The surface that this antibody Fv covered on YtrA, an HTH-type transcriptional repressor from Oceanivirga, was mostly helical, with a loop near the N-terminus along one side. It mixed leucines and isoleucines with acidic residues and lysines. All structures and binding effects described here were inferred by computation, not observed in experiments.

Target sequence: MEFNNKSPIYIQIVDEIIDDIIKKKYVAGEKMISIRDLAVKYTINQNTAMKCLKELELLGIIENRRGIGYFLTEDSKKISSLKKEKVKTSIKNFIKDMSVAGFTKDEIIELIEKEYE

Starting antibody: VH: DVQLQESGPSLVKPSQTLSLTCSVTGDSIENGQGSWIRKFPGNRLEYMGYVIIYNLAVYNPSLKSRISITRDTSKNQYYLDLNSVTTEDTATYYCANLVNDYWGQGTLVTVSA VL: DIVLTQSPATLSVTPGNSVSLSCRASQSVNTDLHWYQQKSHESPRLLIKAASTLASGIPSRFSGSGSGTDFTLSINSVETEDFGMYFCQQDLVSPQTFGGGTKLEIK

Modelled complex:
């Protein structure tokens, strides 16, 4: 796993877990990756892995069941809102990149329509 | 150099919404954590909450029903909205990136009838 | 919420002398306790991270120690630029909390 140095490692891992949730690698109420397995997967210590899962719990995305582990929330509104926010962010970043490259709104729309054909 | 600058009203009437903007220059907020902290008269500091990627936020439970912290990466700004203010909300408000130890200069907001 | 109790509330010192400031947590924060300095009309500035790690650009006369519930900030040979407010802060347990502060003033 490769991390960039501009953001805390735990935020980068939280982002990847959110991406996995959105890609439906987890279903509502499913058991999430354990602290130990997360630490192995990303080659991080268990304290960092615990902080990542604790952050997701504070955000209401996962729930801790004592003695069992973390589970994806049953709150479908929360997951839908998260997906909407990630899509919005991707669109904003795309528009920013295209504007820097000199494309106008109409040119971007035309290019998008062509890719759907 | 990274700089954070708070802006907004210095006087707000009770029951109104306090809205502040934190403008960040010198670095992108895209992958950062933006925090709001306030200092009351008498030097008491209160951590209000933070926002990260995707406008995901964590709030101090004492403020949860009244607070909203958001961001706009296209403007490179963080925002604080605090609803239904009272005179007890009079404080100096700071935006900060506590991970990298960057603080705004603070803005005094007085809540007065 | 974790309450951080700082003592003394005010500490008067002659420049050149050494001082210690105390921060006590209502429950263990492990080493997730940080120290900030705030001078008059300035923003807070990080001095010590994680109980004992000196922040970048901070003079070596500052040091921190402690873990669990009892923490100390020490200043060896206080200089006139050191007068102001000192706050401890914990970020182990949400919500993050600050201590009530210690005012360091000239005797």
């Amino acid at each position: 796993m490769e991390f960039n140095n501009k953001s805390p490692i735990y935020i980068q891992i939280v982002d990847e877990i959110i991406d996995d949730i959105i890609k439906k690698k987890y279903v509502a109420g499913e058991k999430m990756i354990s602290i130990r397995d997360l630490a192995v997967k990303y080659t991080i210590n268990q304290n960092t892995a615990m902080k990542c899962l604790k952050e997701l719990e504070l955000l209401g995305i996962i729930e801790n069941r004592r003695g069992i582990g973390y589970f994806l929330t049953e709150d479908s509104k929360k997951i839908s809102s998260l997906k909407k926010e990630k899509v919005k962010t991707s669109i904003k970043n795309f528009i920013k990149d295209m504007s820097v490259a000199g494309f106008t709104k109409d040119e971007i729309i035309e290019l998008i329509e062509k890719e759907y054909e | 150099d990274v700089q954070l600058q708070e802006s907004g009203p210095s006087l707000v009437k009770p029951s109104q919404t306090l809205s502040l903007t934190c403008s960040v220059t010198g670095d992108s907020i895209e992958n950062g954590q933006g925090s709001w902290i306030r200092k009351f008269p008498g030097n008491r500091l209160e951590y209000m909450g933070y926002v990260i990627i995707y406008n995901l936020a964590v709030y101090n439970p004492s403020l949860k029903s009244r607070i909203s912290i958001t961001r706009d990466t296209s403007k490179n700004q963080y925002y604080l909205d605090l609803n239904s203010v009272t005179t007890e909300d009079t404080a100096t408000y700071y935006c900060a990136n506590l991970v990298n130890d960057y603080w705004g200069q603070g803005t005094l907001v007085t809540v007065s009838a | 919420d974790i309450v951080l109790t700082q003592s003394p509330a005010t500490l008067s010192v002659t420049p050149g002398n050494s001082v210690s400031l105390s921060c006590r947590a209502s429950q263990s924060v492990n080493t997730d306790l940080h120290w900030y300095q705030q001078k008059s009309h300035e923003s807070p500035r990080l001095l010590i991270k994680a109980a004992s790690t000196l922040a970048s650009g901070i003079p070596s006369r500052f040091s921190g120690s402690g873990s669990g519930t009892d923490f100390t900030l020490s200043i060896n040979s206080v200089e006139t630029e050191d007068f102001g407010m000192y706050f401890c802060q914990q970020d182990l347990v949400s919500p993050q909390t600050f201590g009530g502060g210690t005012k360091l003033e000239i005797k």

Numbering runs sequentially along each chain rather than following an antibody scheme. Each mutant was made from, and compared with, the best design so far, called the reference. The starting antibody held that role first.

## Mutant 1: heavy 33

Heavy Gln33 to Tyr replaced a CDR-H1 residue that hydrogen-bonded to target Tyr10. The swap made little predicted difference to complex formation and was not kept. The pose shifted, the new ring lay against target Ser7 and Pro8, and heavy Tyr54 moved its hydrogen bond from target Asp15 to Asp19. Gains and losses apparently cancelled.

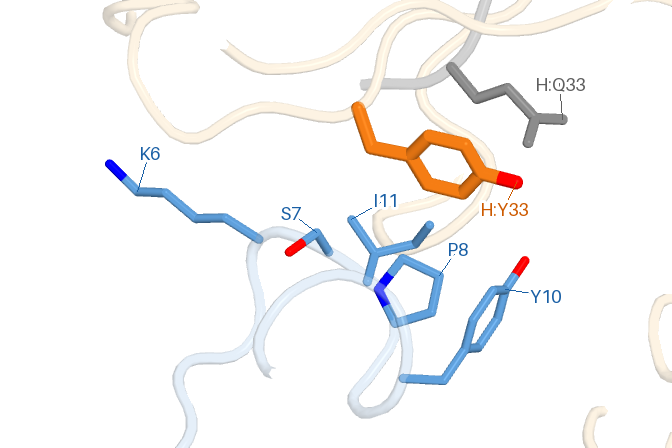
Heavy Gln33 to Tyr, with the old side chain gray, the new one orange, and target residues including Ser7, Pro8 and Tyr10 blue. Each close-up shows one of several predicted models, with close polar atoms joined by dashes; the text goes by what most predictions agree on, which may be fewer bonds.

## Mutant 2: heavy 33, 54 and 57

This mutant combined heavy Gln33 to Val, Tyr54 to Lys and Ala57 to Phe. Heavy Gln33 had bonded to target Tyr10, while heavy Ala57 only grazed target Leu59. Heavy Tyr54, in CDR-H2, had hydrogen-bonded to target Asp15 and rested against Ile18, Glu85, Lys86 and Thr89. With these swaps applied, predicted binding went down sharply. No reliable pose emerged, so the reference stood and no single swap could be blamed.

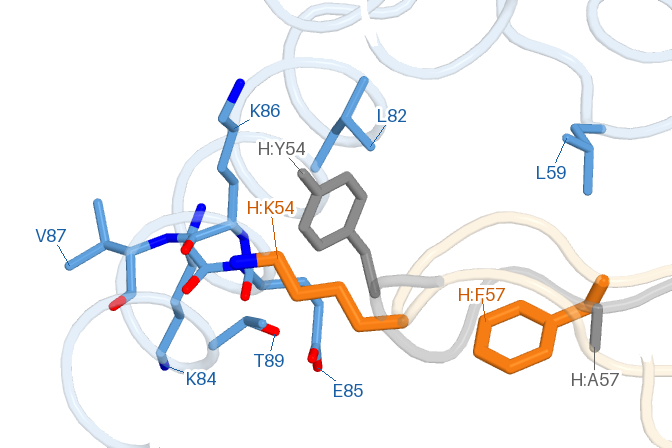
Heavy Tyr54 to Lys and Ala57 to Phe, overlaid on the reference pose, with target Leu59, Glu85 and Lys86.

## Mutant 3: heavy 54

Heavy Tyr54 to Phe removed just the hydroxyl from the residue bonded to target Asp15. Following this swap, the antibody was expected to bind far less tightly, and tyrosine stayed. The complex could not be modelled with confidence, suggesting that this position needed a polar tip as well as a ring.

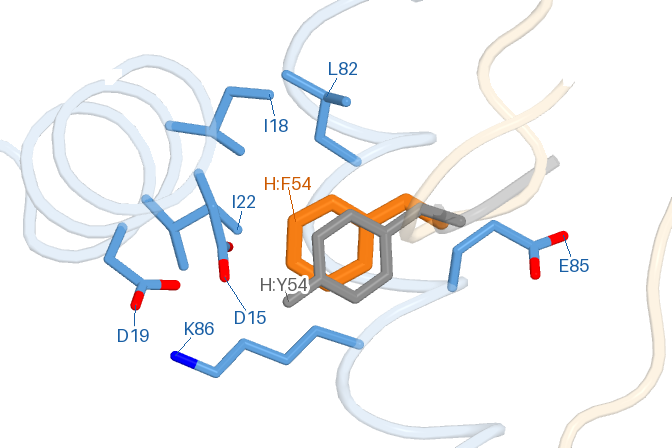
Heavy Tyr54 to Phe, with target Asp15, Ile18 and Lys86.

## Mutant 4: heavy 31, 52 and 56

Heavy Asn31 to Leu, Ile52 to Val and Leu56 to Tyr came together. On the target, the old residues had respectively touched Ser7, brushed Ile11 and Leu59, and nestled against Leu59 and Leu82. The computed consequence for complex formation was a large loss, and the swaps were dropped. Without a dependable pose, contacts could not explain it.

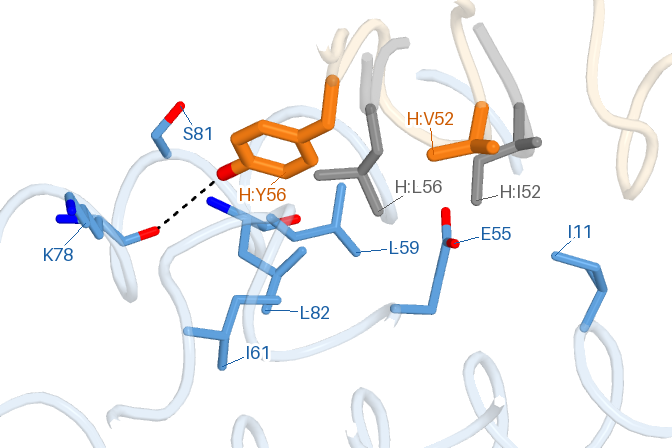
Heavy Leu56 to Tyr and Ile52 to Val, with target Ile11, Leu59 and Leu82.

## Mutant 5: heavy 54

Heavy Tyr54 to Arg put a positive charge where the tyrosine had reached from target Asp15 to Lys86. With this swap, predicted binding went down, and the reference held. Arginine formed salt bridges with target Asp15 and Asp19, but kept only the Ile18 packing and sat near the like charge of target Lys86. Heavy Gln33 also lost its bond to target Tyr10. Repulsion and lost contacts probably outweighed the new bridges.

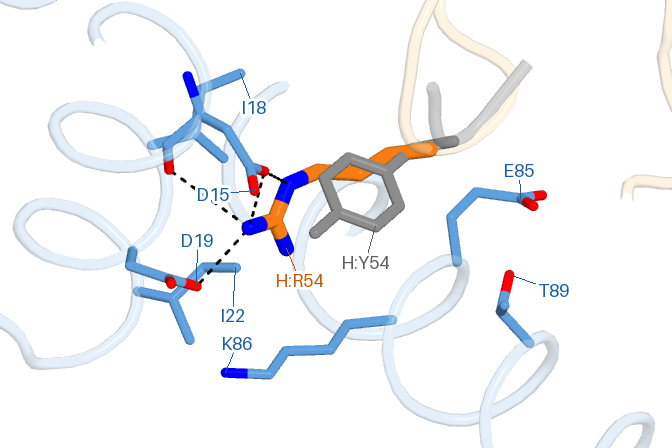
Heavy Tyr54 to Arg, with target Asp15, Asp19 and Lys86.

## Mutant 6: heavy 50 and 56

Heavy Tyr50 to Ser shortened a hydrogen-bond partner of target Glu55, and heavy Leu56 to Tyr enlarged the residue against target Leu59 and Leu82. Afterward, the antibody was predicted to bind much less tightly, so neither was kept. No trustworthy pose formed. Tyrosine at heavy 56 had now featured in two large losses, though never alone.

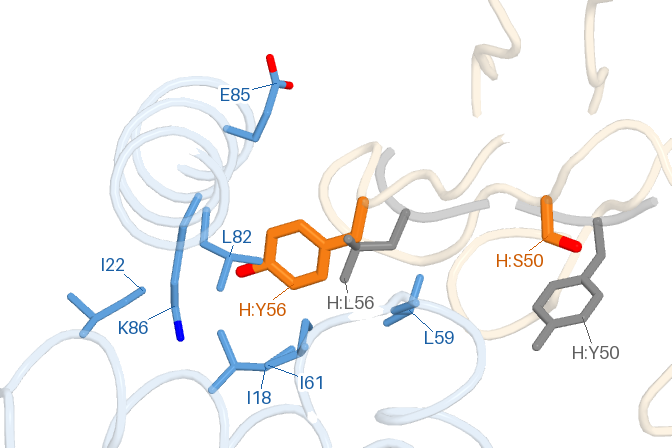
Heavy Leu56 to Tyr and Tyr50 to Ser, with target Leu59, Ile61 and Leu82.

## Mutant 7: heavy 31, 50 and 53

Heavy Asn31 to His, Tyr50 to Ile and Ile53 to Val altered the contact with target Ser7, the bond to Glu55, and the packing against Ile11 and Asp15. Modelled complex formation suffered a large loss, leaving the reference unchanged. The pose was uncertain, but this mutant, like the previous one, had given up heavy Tyr50, hinting that its hydrogen bond mattered.

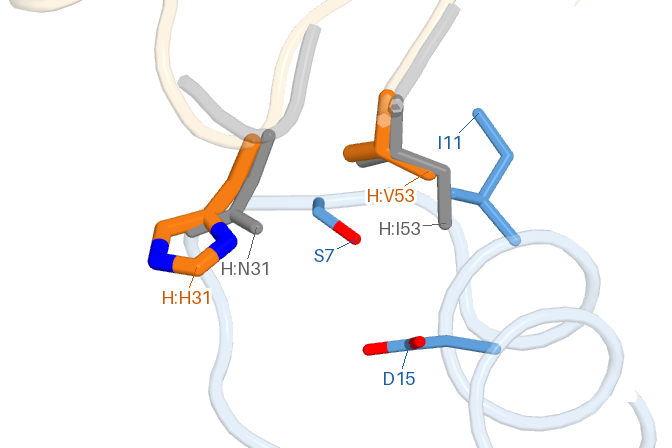
Heavy Asn31 to His and Ile53 to Val, overlaid on the reference pose, with target Ser7, Ile11 and Asp15.

## Mutant 8: heavy 56

Heavy Leu56 to Asp placed an acid where leucine had met target Leu59 and Leu82. With this swap applied, computed binding fell steeply, and leucine stayed. No convincing complex was found. A likely reason was the cost of stripping water from a carboxylate between two hydrophobic side chains.

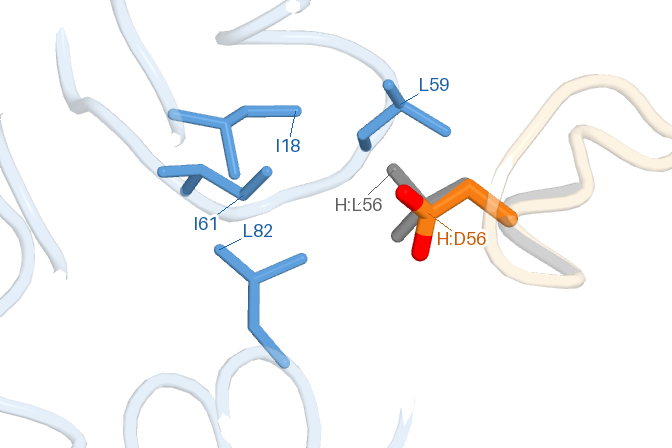
Heavy Leu56 to Asp, overlaid on the reference pose, with target Ile18, Leu59 and Leu82.

## Mutant 9: heavy 99 and light 94

Heavy Val99 to Asp and light Ser94 to Phe changed CDR3 residues that had touched target Pro8 and Leu58, respectively. The predicted consequence for complex formation was a gain, and this mutant became the reference. Aspartate retained the target Pro8 contact and added packing and a hydrogen bond with Tyr10, while phenylalanine offered target Leu58 a larger nonpolar face. Either or both could have helped.

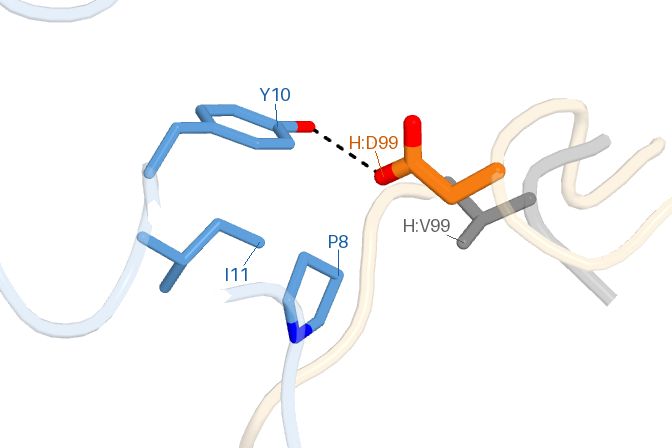
Heavy Val99 to Asp, with target Pro8, Tyr10 and Ile11.

## Mutant 10: heavy 31

Heavy Asn31 to Ser trimmed the residue resting on target Ser7. Following this swap, the antibody was expected to bind about as tightly as the reference, which remained in place. Serine kept the contact and added a backbone hydrogen bond to target Ser7, apparently for little net benefit.

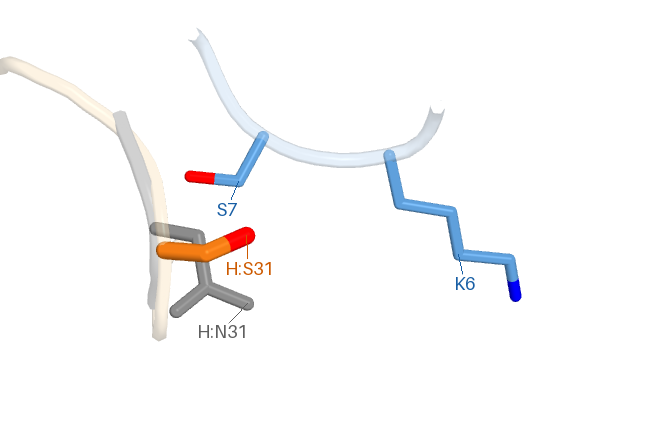
Heavy Asn31 to Ser, with target Lys6 and Ser7.

## Mutant 11: heavy 32

Heavy Gly32 to Gln added a side chain where glycine had scarcely reached target Ile11. With this swap, predicted binding went up, and it joined the reference. Glutamine hydrogen-bonded to the backbone of target Lys6, and heavy Ile52 settled against target Leu59, although heavy Asn31 eased away from target Ser7. The added reach plausibly secured the target's loop.

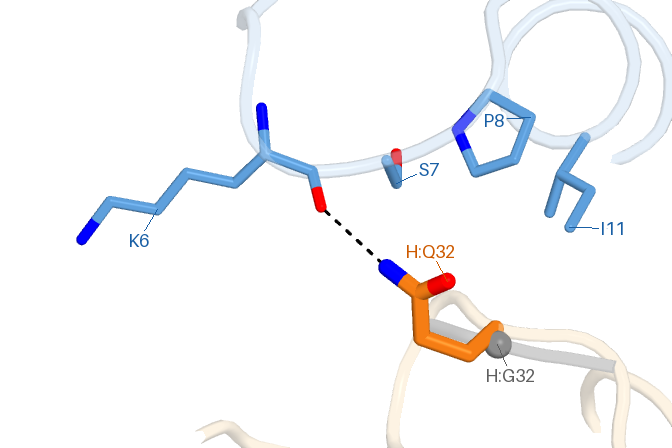
Heavy Gly32 to Gln, with target Lys6, Ser7 and Ile11.

## Mutant 12: heavy 58, light 93 and 96

Heavy Val58 to Ala shrank a residue lying on target Leu58 and Leu59. Light Val93 to Ser and Gln96 to Pro changed residues without lasting target contacts. Modelled complex formation showed essentially no difference, and none was carried forward. Alanine reached only target Leu58, but heavy Tyr50 now leaned on both leucines, perhaps compensating.

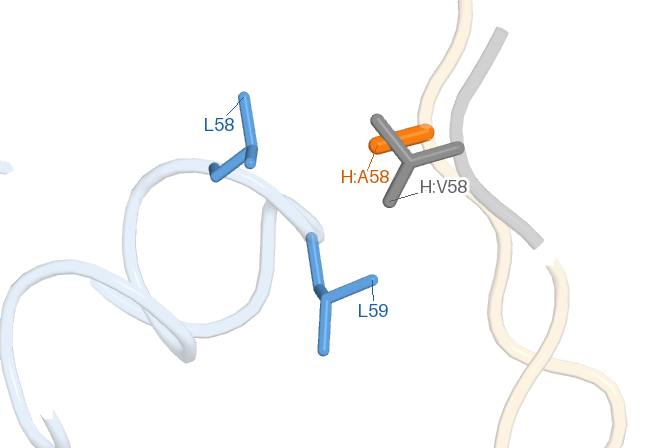
Heavy Val58 to Ala, with target Leu58 and Leu59.

## Mutant 13: heavy 52, 53 and 55

The swaps were heavy Ile52 to Tyr, Ile53 to Leu and Asn55 to Thr. On the target, the first isoleucine had touched Ile11 and Leu59, the second Ile11 and Asp15, and the asparagine had skimmed Glu85. Following these swaps, the antibody was predicted to bind less tightly, and the reference stood. The old packing survived, joined by contact with target Val14 and hydrogen bonds to Glu55 and Glu85, so the contacts did not explain the loss.

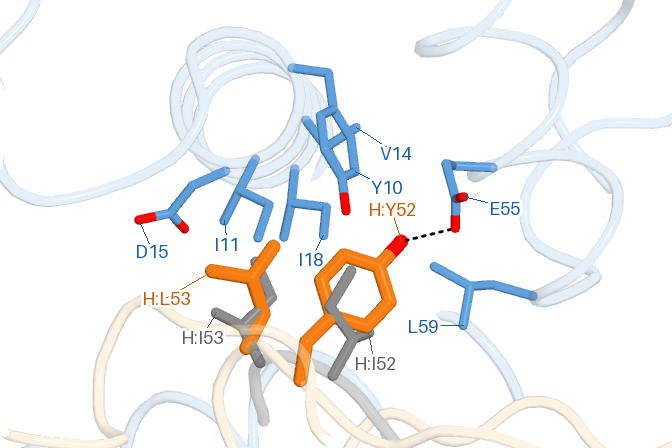
Heavy Ile52 to Tyr and Ile53 to Leu, with target Ile11, Val14, Glu55 and Leu59.

## Mutant 14: heavy 54 and 56

Heavy Tyr54 to Glu replaced a residue now hydrogen-bonded to both target Asp15 and Lys86, and heavy Leu56 to Val shortened the partner of target Leu59 and Leu82. With both applied, expected binding dropped greatly, and both were discarded. No firm pose was obtained. Losing the ring, bringing an acid near target Asp15, or loosening the leucine packing could each have contributed.

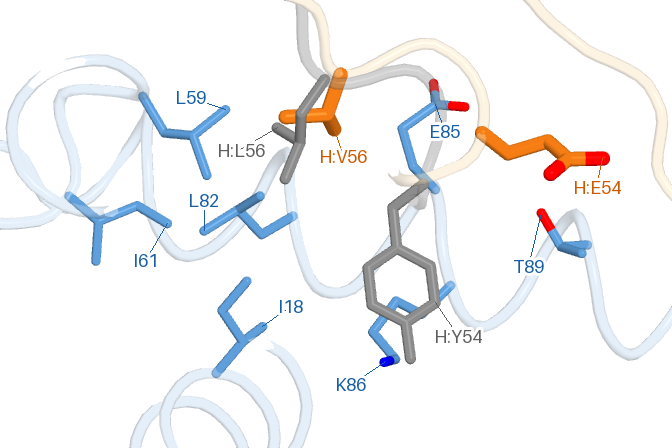
Heavy Tyr54 to Glu and Leu56 to Val, with target Leu59, Leu82, Glu85 and Lys86.

## Mutant 15: heavy 31 and 33, light 32

Heavy Asn31 to Lys and Gln33 to Arg accompanied light Asp32 to Asn. Heavy Asn31 had lightly brushed target Ser7, Pro8 and Ile11, heavy Gln33 had bonded to target Tyr10, and light Asp32 had no persistent target partner. The computed consequence for complex formation was a gain, and all three were kept.

Lysine made a salt bridge with target Asp15 and a backbone hydrogen bond to Ser7. Arginine preserved the bond to target Tyr10 and bridged to Glu55. Light Asn32 still made no stable contact, and heavy Glu30 lost its bond to target Asn93. Better charge matching was a likely reason for the gain, though no swap was tested alone.

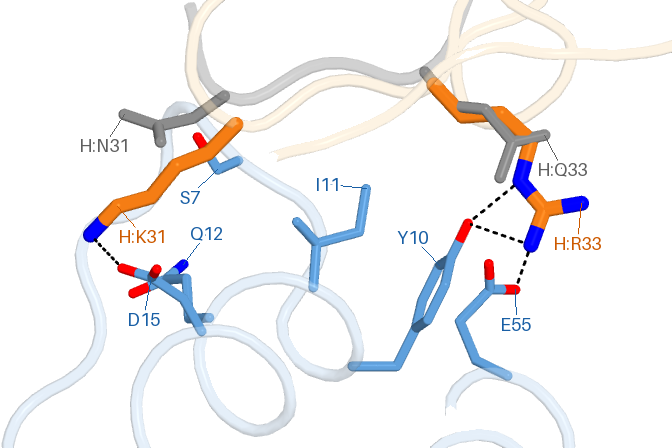
Heavy Asn31 to Lys and Gln33 to Arg, with target Ser7, Tyr10, Asp15 and Glu55.

## What the predictions favored

Mutant 15 was the best design overall, with a confidently modelled interface and far better predicted binding than the start. It carried heavy Lys31, Gln32, Arg33 and Asp99, plus light Asn32 and Phe94.

Final antibody: VH: DVQLQESGPSLVKPSQTLSLTCSVTGDSIEKQRGSWIRKFPGNRLEYMGYVIIYNLAVYNPSLKSRISITRDTSKNQYYLDLNSVTTEDTATYYCANLDNDYWGQGTLVTVSA VL: DIVLTQSPATLSVTPGNSVSLSCRASQSVNTNLHWYQQKSHESPRLLIKAASTLASGIPSRFSGSGSGTDFTLSINSVETEDFGMYFCQQDLVFPQTFGGGTKLEIK

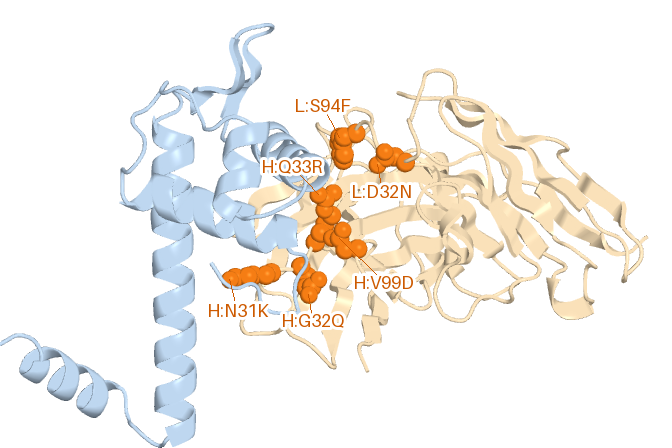
The whole final complex, with the target pale blue, the antibody pale orange, and side chains that differ from the start as orange spheres.

The predictions favored preserving the CDR-H2 core. Single swaps gave the clearest evidence: heavy 54 favored tyrosine, with a ring for packing and a hydroxyl for target Asp15, and heavy 56 favored leucine over an acid against target Leu59 and Leu82. Combined swaps gave weaker support for keeping heavy Tyr50, Ile52 and Ile53, while heavy 58 seemed more tolerant.

Around that core, they favored heavy Gln32 reaching the backbone of target Lys6. In combination, they also favored long basic side chains at heavy 31 and 33 facing target Asp15 and Glu55, an aspartate at heavy 99 that bonded to target Tyr10 and ultimately paired with Lys51, and an aromatic at light 94 over target Leu58. They disfavored replacing heavy Tyr54 or putting charge at heavy 54 or 56, and extra hydrogen bonds or salt bridges did not by themselves ensure tighter predicted binding.